# Antibody mutations against a maltose acetyltransferase domain-containing protein

The target is a maltose acetyltransferase domain-containing protein from Eubacteriales.

Target sequence: MNTLDIMKHPAAYVSGYENTPTEEQNRAKQLCWEYNRTAPNEQEKRRSILQTLLGTCSPMTGIEPDFHCDYGFNIHTHGLAVINYNCVILDTSPVNIDVSR

Starting antibody Fv, numbered sequentially along each chain: VH: DVQLVESGGGLVQPGGSLRLSCTVSGISIYYYAMTWVRQAPGKGLEYIGYIRLYRSPDYADSVKGRFTISKDTSKNTVYLQMNSLRAEDTAVYYCARILNDIYYADLWGQGTLVTVSS VL: DIQMTQSPSTLSASVGDRVTITCQSSQNLDDDNYLSWYQQKPGKAPKLLIYWADNLQSGVPSRFSGSGSGTEFTLTISSLQPDDFATYYCAGGNRNFPTTFGQGTKLEIK

In silico complex, binder last:
């Protein structure tokens, strides 16, 4: 089981090695940085970034910049999901968001 | 509204090369993952691979080393470079948009036919 | 790589019937491997019906539903309509392996 598989399983153990998936973290950092530089009227661009970053992105997902996460792929939004300004999600394990801030 | 249009298909001899294009209108493909899927005549669907922003493209074993996927965001276009073509590469080639890193292809082109024959 | 096996290969049914198509994966698709279902009519590109095993794509009739987890997944059409004549494909994968299609199920209307 590689490190990414471990991070997707809630009961899995990640060893004390510093072998986190750097490529995925760097991708998430870059996408968040670009998201946080979008103008309020760039809604199509915002949606395309979220639909690429998040593991699941419901049609009614709204995230106010600035937003930060470790991976993105462990974040799943459902229904009317609203994440307010300056949220940081350390998604080393799956995070499900239905109606939230 | 949103359209994906493949082009560049045709007849090619074994060992030859072709470059397919998928031009997208109505949305920007800059951030989206894109894929190529092929279907041999009378057969099922086969993923060729996909390209995600800020990651190396992934390829099916059947085409690894022979096919290359690339994206030109200034032209809103995805390419499939096919080298060392074989008869078994004969298929309709579709491009598609992938949503959410979990391989949902929600928008598809109409396809372009590639025939590899002497 | 992940192998996806569909059954049956061909299914004949009448308008109004409830039909079920099964897809089995060679690997467990628990939390991190999702399954999708596609419909394809002759000469046309595939159309997404179901994503994440049981989520209905926008614009798809509610008579279509998906279920399952682990290694076994099903697509159900609760009351078959003439427009549902097509070939159906499941597709499964994850971040570590390329997405793989099942071999397809041809649904023929009697």
């Amino acid at each position: 089981m590689n490190t990414l598989d471990i991070m997707k399983h809630p009961a899995a153990y990640v060893s004390g090695y510093e072998n986190t998936p750097t490529e995925e973290q760097n991708r998430a950092k870059q996408l968040c940085w670009e998201y946080n530089r979008t103008a309020p009227n760039e809604q199509e661009k915002r949606r395309s970034i979220l639909q690429t970053l998040l593991g699941t992105c419901s049609p009614m997902t709204g995230i106010e910049p600035d937003f930060h996460c470790d991976y993105g792929f462990n974040i799943h939004t459902h229904g009317l999901a609203v994440i307010n300004y300056n949220c940081v999600i350390l998604d080393t394990s799956p995070v499900n968001i239905d109606v939230s801030r | 509204d949103v359209q994906l249009v493949e082009s560049g298909g045709g007849l090619v001899q074994p060992g030859g090369s072709l470059r397919l294009s998928c031009t997208v209108s109505g949305i920007s493909i800059y951030y989206y993952a894109m894929t190529w899927v092929r279907q041999a005549p009378g057969k099922g669907l086969e993923y060729i691979g996909y390209i995600r922003l800020y990651r190396s493209p992934d390829y099916a074993d059947s085409v690894k080393g022979r096919f290359t996927i690339s994206k030109d965001t200034s032209k809103n276009t995805v390419y499939l470079q096919m080298n060392s073509l074989r008869a078994e590469d004969t298929a309709v080639y579709y491009c598609a948009r992938i949503l959410n890193d979990i391989y949902y292809a929600d928008l598809w082109g109409q396809g372009t036919l590639v025939t590899v024959s002497s | 790589d992940i192998q996806m096996t569909q059954s049956p290969s061909t299914l004949s049914a009448s308008v109004g019937d409830r039909v079920t198509i099964t897809c089995q994966s060679s690997q467990n698709l628990d939390d991190d491997n999702y399954l999708s279902w596609y419909q394809q009519k002759p000469g046309k590109a595939p159309k997404l019906l179901i994503y994440w095993a049981d989520n209905l794509q926008s614009g798809v009739p509610s008579r279509f539903s998906g279920s399952g987890s682990g290694t076994e997944f099903t697509l159900t059409i609760s009351s078959l309509q003439p427009d549902d004549f097509a070939t159906y494909y499941c597709a499964g994968g994850n971040r570590n392996f390329p997405t793989t299609f099942g071999q397809g199920t041809k649904l023929e209307i009697k």

All structures and outcomes here are computed predictions, not laboratory measurements.

## Step 1: heavy-chain R55G and I102R, light-chain D32P

Together, these mutations are predicted to impair binding. The variant cannot be placed reliably on the target. Glycine cannot replace the CDR-H2 salt bridge from R55 to target E24, a plausible cost, while the other positions have no stable contacts to lose. The starting design remains the parent.

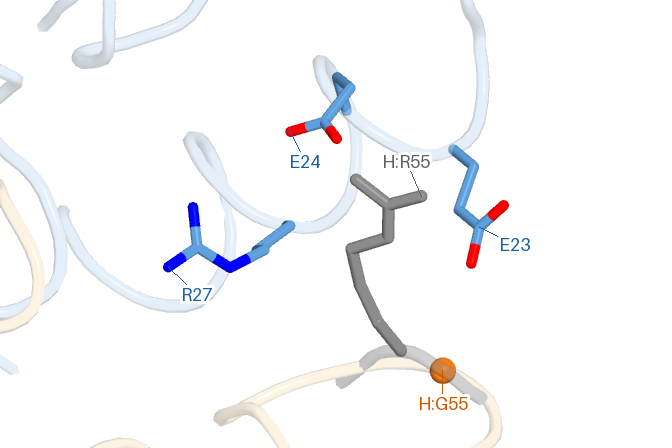
Heavy-chain R55G, overlaid on the parent's pose near target E23, E24 and R27, with the old side chain gray, the new orange and target residues blue. The close-ups each come from a single predicted structure, whose polar contacts are dashed; the text follows the consensus of the predictions, so the two can differ.

## Step 2: heavy-chain R52H and N100Q

This pair is predicted to impair binding severely, and the pose becomes uncertain. Histidine should ease repulsion between heavy-chain R52 and target R27, but the longer glutamine may disturb CDR-H3, where N100 hydrogen-bonds backbone to backbone with target Q51.

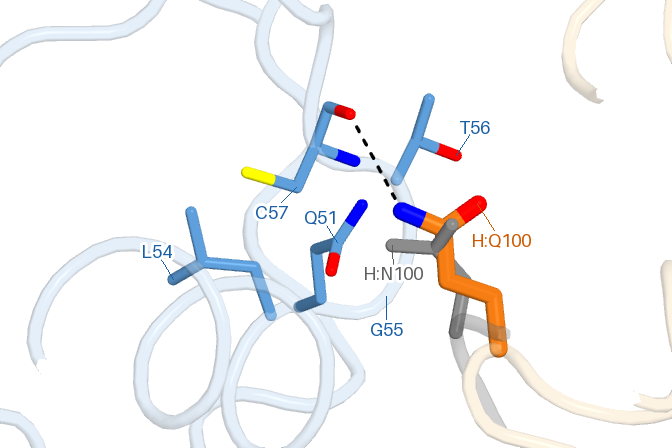
Heavy-chain N100Q near target Q51, G55 and T56.

## Step 3: heavy-chain I27L, Y32K and Y54R

The three mutations are predicted to impair binding sharply, leaving no dependable pose. Both tyrosines make hydrogen bonds in the parent, Y32 to target Q51 and Y54 to target E34. Arginine at 54 would also bring positive charge close to target R27.

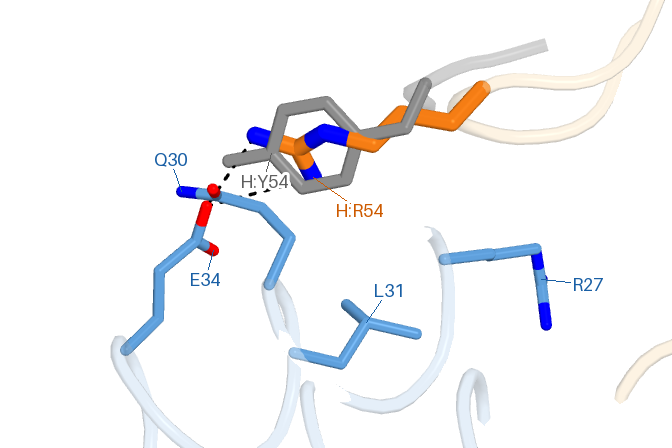
Heavy-chain Y54R with target R27, Q30, L31 and E34.

## Step 4: heavy-chain Y31N and L53P

Binding is predicted to be greatly impaired, with no well-defined complex. In CDR-H1, Y31 lies against target L31, K45, S48 and I49 and hydrogen-bonds to E34, a span asparagine is probably too short to cover. Proline may distort the CDR-H2 backbone, which bonds to target R27.

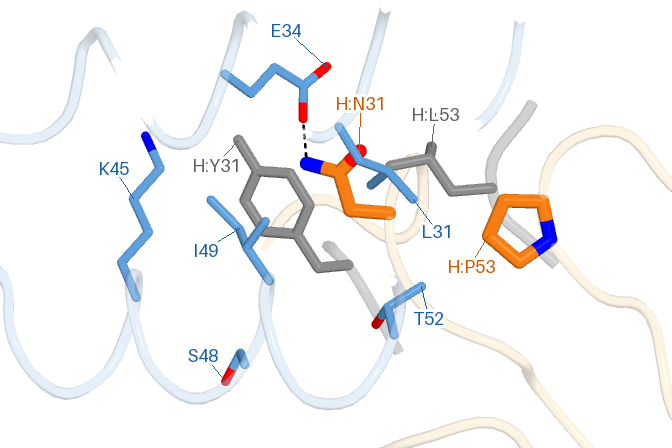
Heavy-chain Y31N and L53P with target L31, E34, S48 and I49.

## Step 5: heavy-chain Y31N, light-chain D32V

With this partner, Y31N is again predicted to impair binding, though less drastically. Asparagine keeps target S48, I49 and T52 but loses L31, E34 and K45. The valine meets target H76, which light-chain W52 relinquishes. The milder outcome suggests that L53P adds to the damage in step 4.

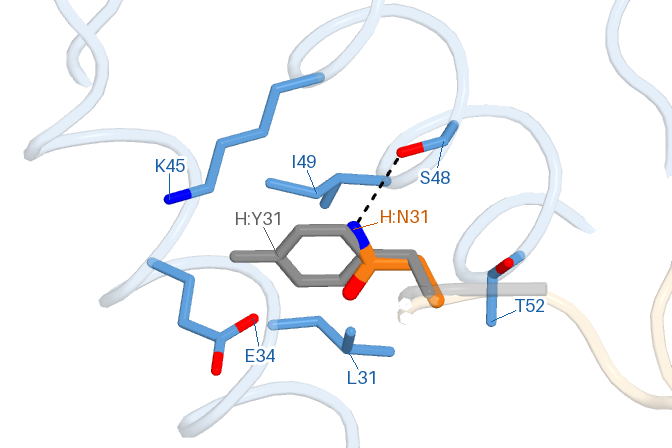
Heavy-chain Y31N among target L31, E34, S48 and T52.

## Step 6: heavy-chain I27N, S28R and L53Q

These changes are predicted to impair binding heavily, and the pose is unresolved. I27 and S28 only graze target E44, and L53 bonds through its backbone, so the contacts offer little explanation. The parent is unchanged.

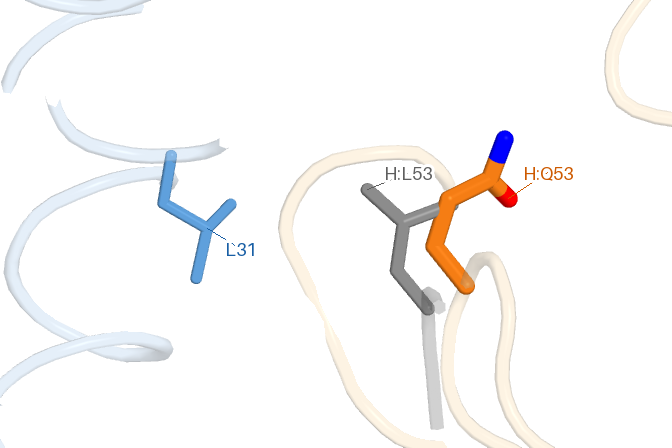
Heavy-chain L53Q, overlaid on the parent's pose beside target L31.

## Step 7: heavy-chain Y32R and D101N

The pair is predicted to improve binding greatly. Arginine preserves the hydrogen bond to target Q51. As the pose shifts, CDR-H3 position 101 trades a salt bridge with target R27 for contact with L53 and F73 and hydrogen bonds to the backbone of L53 and L54. An amide can donate to backbone carbonyls, which a carboxylate cannot. This variant becomes the parent.

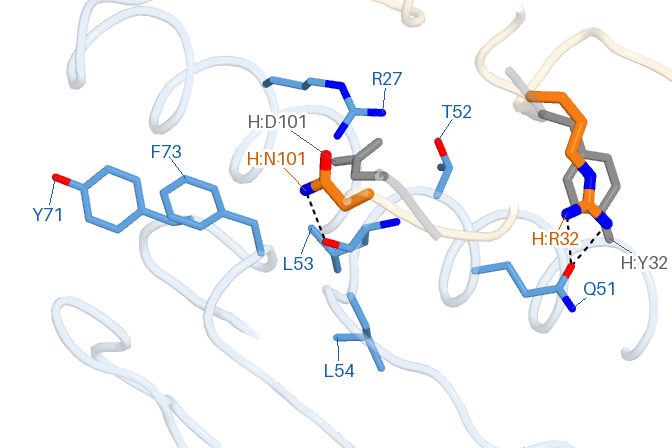
Heavy-chain D101N and Y32R with target R27, Q51, L53, L54 and F73.

## Step 8: heavy-chain Y31S, light-chain D31E

A large impairment of binding is predicted, and no reliable pose emerges. Light-chain D31 only skims target P94, so the likelier cause is the missing tyrosine ring against target L31, I49 and T52.

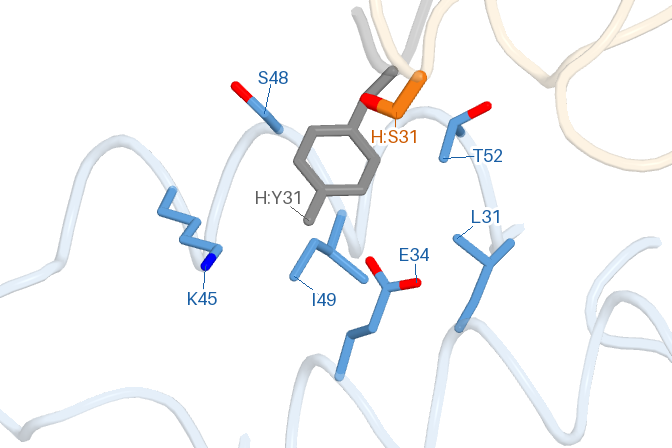
Heavy-chain Y31S, overlaid on the parent's pose near target L31, E34 and I49.

## Step 9: heavy-chain N101D

Restoring aspartate alone is predicted to impair binding. The pose moves, and the residue loses its hold on target L53, L54 and F73, merely brushing G55. A new salt bridge from heavy-chain R32 to target E44 does not compensate. This isolates the asparagine as a contributor to the gain in step 7.

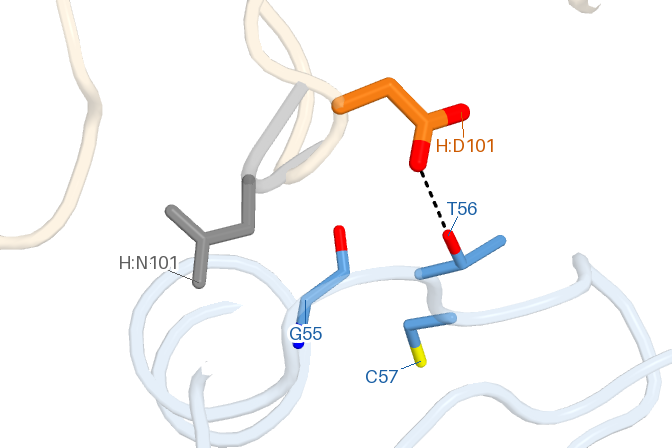
Heavy-chain N101D near target G55, T56 and C57, with the parent overlaid on the new pose.

## Step 10: heavy-chain I102T, light-chain N96Y and F97V

This combination is predicted to improve binding. In CDR-L3, tyrosine reaches target T20, where asparagine had no lasting contact. Threonine stays against target G55, and valine makes no stable contact. The ring's added surface may help, but its share is not isolated. All three mutations enter the parent.

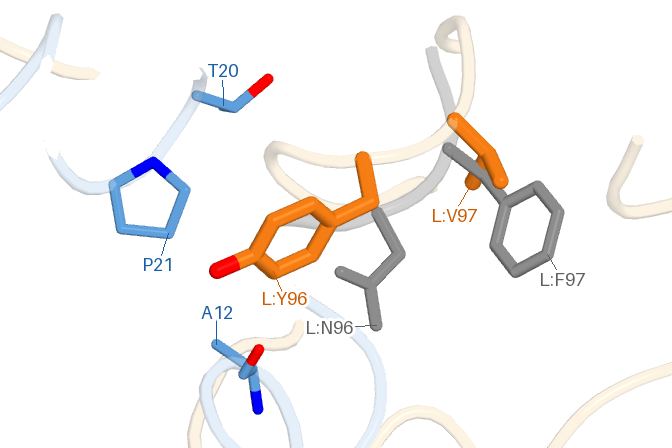
Light-chain N96Y and F97V near target A12, T20 and P21, with the parent overlaid on the new pose.

## Step 11: heavy-chain Y31F and Y54L

These mutations are predicted to impair binding severely, and the complex becomes ill-defined. Both tyrosines hydrogen-bond to target E34 in the parent. Neither replacement has a hydroxyl, so that carboxylate would probably be left without its partners.

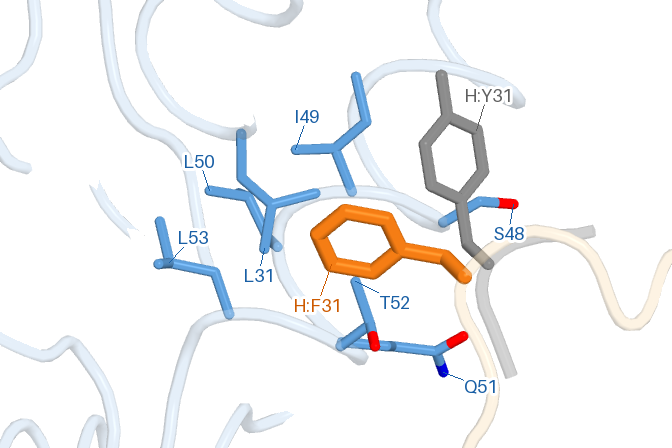
Heavy-chain Y31F, overlaid on the parent's pose among target L31, S48, I49 and T52.

## Step 12: heavy-chain Y31F, L53F and N100T

Here too binding is predicted to be strongly impaired, with the pose in doubt. Y31F removes a hydroxyl that serves target E34, L53F adds bulk to CDR-H2, and N100T may forfeit a hydrogen bond to the backbone of target G55. Any could contribute.

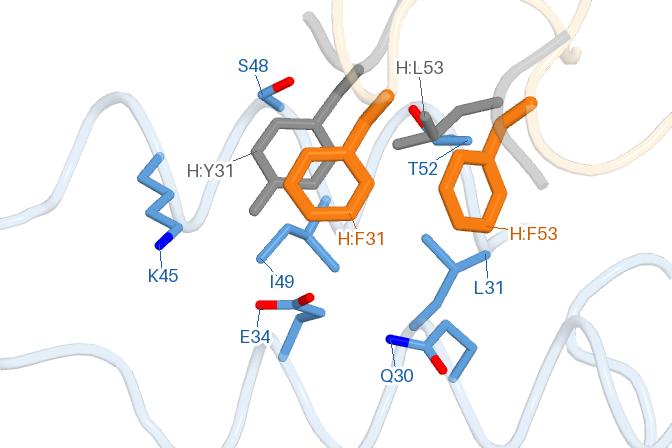
Heavy-chain Y31F and L53F with target Q30, L31 and E34.

## Step 13: heavy-chain Y31F, L53D and N101Q

The set is predicted to impair binding sharply and yields no trustworthy pose. Besides the lost hydroxyl and new charge, glutamine lengthens the amide side chain at 101, perhaps overshooting the backbone of target L53.

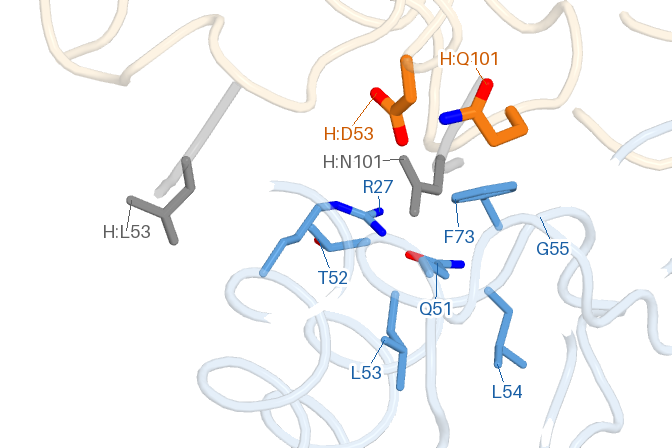
Heavy-chain N101Q and L53D with target R27, L53, L54 and F73.

## Step 14: heavy-chain N101V and T102H, light-chain R95F

Binding is predicted to be much impaired. In a shifted pose, histidine adds contact with target H76, and phenylalanine with K8 and E24. Valine still touches target F73, but the hydrogen bonds to Q51, L53 and L54 vanish. Extra surface apparently cannot replace them.

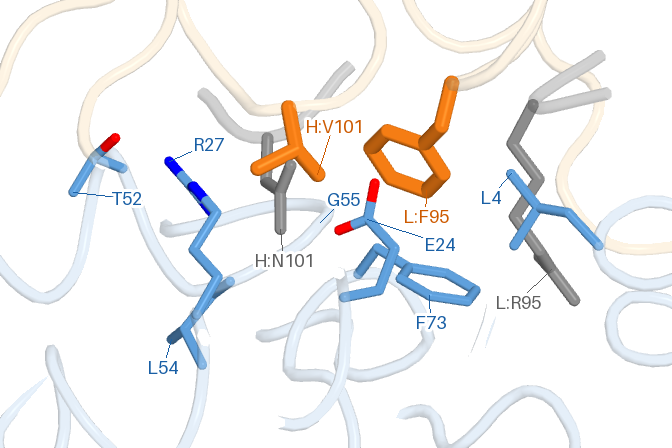
Heavy-chain N101V and light-chain R95F with target E24, L54, G55 and F73.

## Step 15: heavy-chain Y31Q, light-chain D32F

This pair is predicted to impair binding heavily, leaving the placement uncertain. Glutamine can hydrogen-bond but lacks a ring to cover target L31 and I49. Phenylalanine also adds bulk where light-chain D32 only grazes target N74.

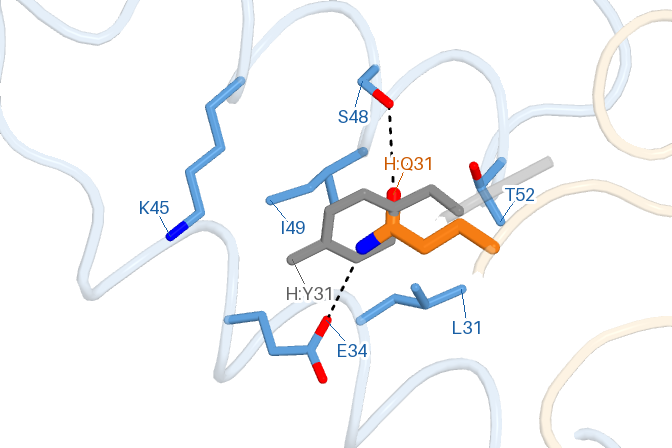
Heavy-chain Y31Q with target L31, E34, I49 and T52.

## Step 16: heavy-chain L99G and N101D, light-chain Y96N

The mutations are predicted to impair binding greatly, and the antibody adopts a different pose. Aspartate again loses the bonds to the target backbone, while light-chain position 96 gives up target T20. Position 99 has no stable contact either way, though glycine may loosen CDR-H3.

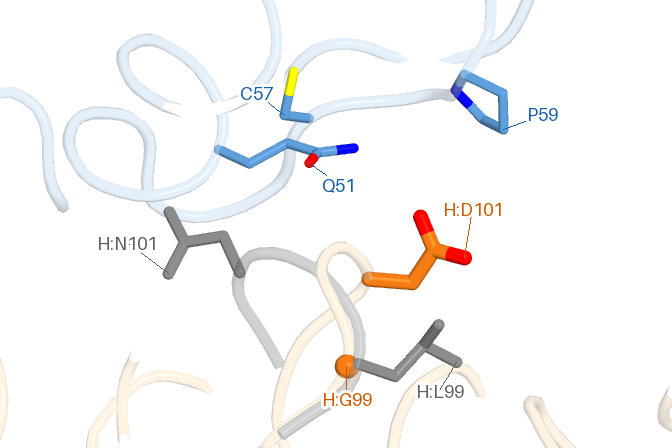
Heavy-chain N101D and L99G near target Q51, C57 and P59, with the parent overlaid on the new pose.

## Step 17: heavy-chain R52W

On its own, R52W is predicted to improve binding. The arginine forms a salt bridge with target E24 but sits close to the like charge of R27, which tryptophan only brushes. Heavy-chain R55 now rests against target E24, and heavy-chain S56 gains hydrogen bonds to E23. Relief of repulsion and a resettled CDR-H2 are plausible causes. The mutation is kept.

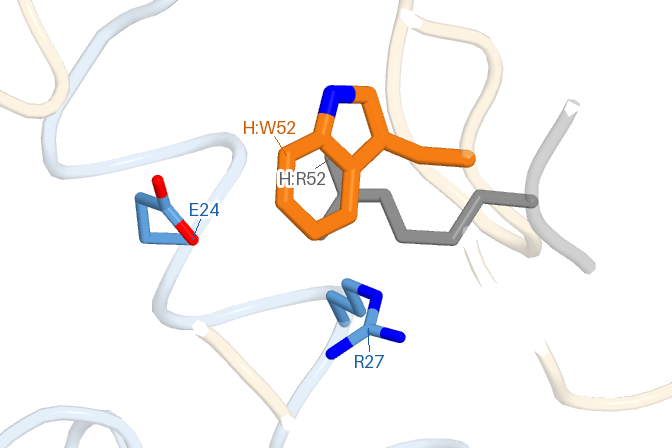
Heavy-chain R52W beside target E24 and R27.

## The final design

The best design carries heavy-chain Y32R, R52W, D101N and I102T with light-chain N96Y and F97V. Its interface is confidently modelled, and it is predicted to bind far better than the starting antibody.

Final sequence: VH: DVQLVESGGGLVQPGGSLRLSCTVSGISIYYRAMTWVRQAPGKGLEYIGYIWLYRSPDYADSVKGRFTISKDTSKNTVYLQMNSLRAEDTAVYYCARILNNTYYADLWGQGTLVTVSS VL: DIQMTQSPSTLSASVGDRVTITCQSSQNLDDDNYLSWYQQKPGKAPKLLIYWADNLQSGVPSRFSGSGSGTEFTLTISSLQPDDFATYYCAGGNRYVPTTFGQGTKLEIK

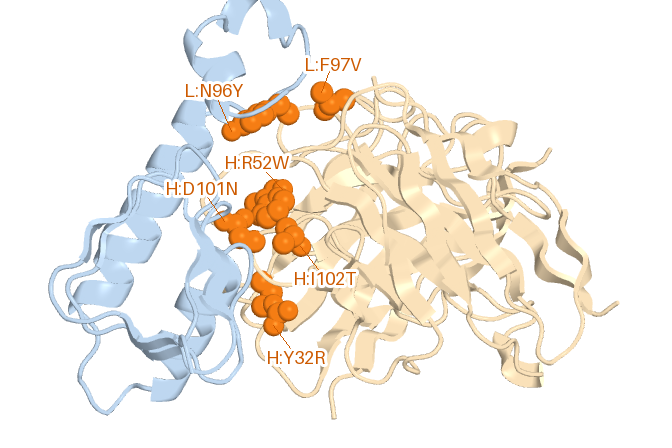
The final complex, with the target pale blue, the antibody pale orange and side chains that differ from the start as orange spheres.

## What the target wants from a binder

The predictions favor tyrosines at heavy-chain 31 and 54, with rings against the helical surface around target L31 and hydroxyls on E34. Every variant replacing either fares worse, although each carries other mutations too.

At heavy-chain 101 they favor asparagine, a short neutral amide that bonds to the target backbone at L53 and lies against F73. Aspartate is disfavored even as a single change, and glutamine and valine appear only in poorer variants.

Near target R27, neutral tryptophan is preferred to arginine at heavy-chain 52, while heavy-chain R55 and light-chain R95 pair with target E24. A tyrosine at light-chain 96, part of a favorable combination, extends the interface over target T3, I6 and N19 to P21.

The predictions argue against stripping target E34 of its hydrogen-bond donors, crowding R27 with positive charge, or trading the CDR-H3 hydrogen bonds for nonpolar contact.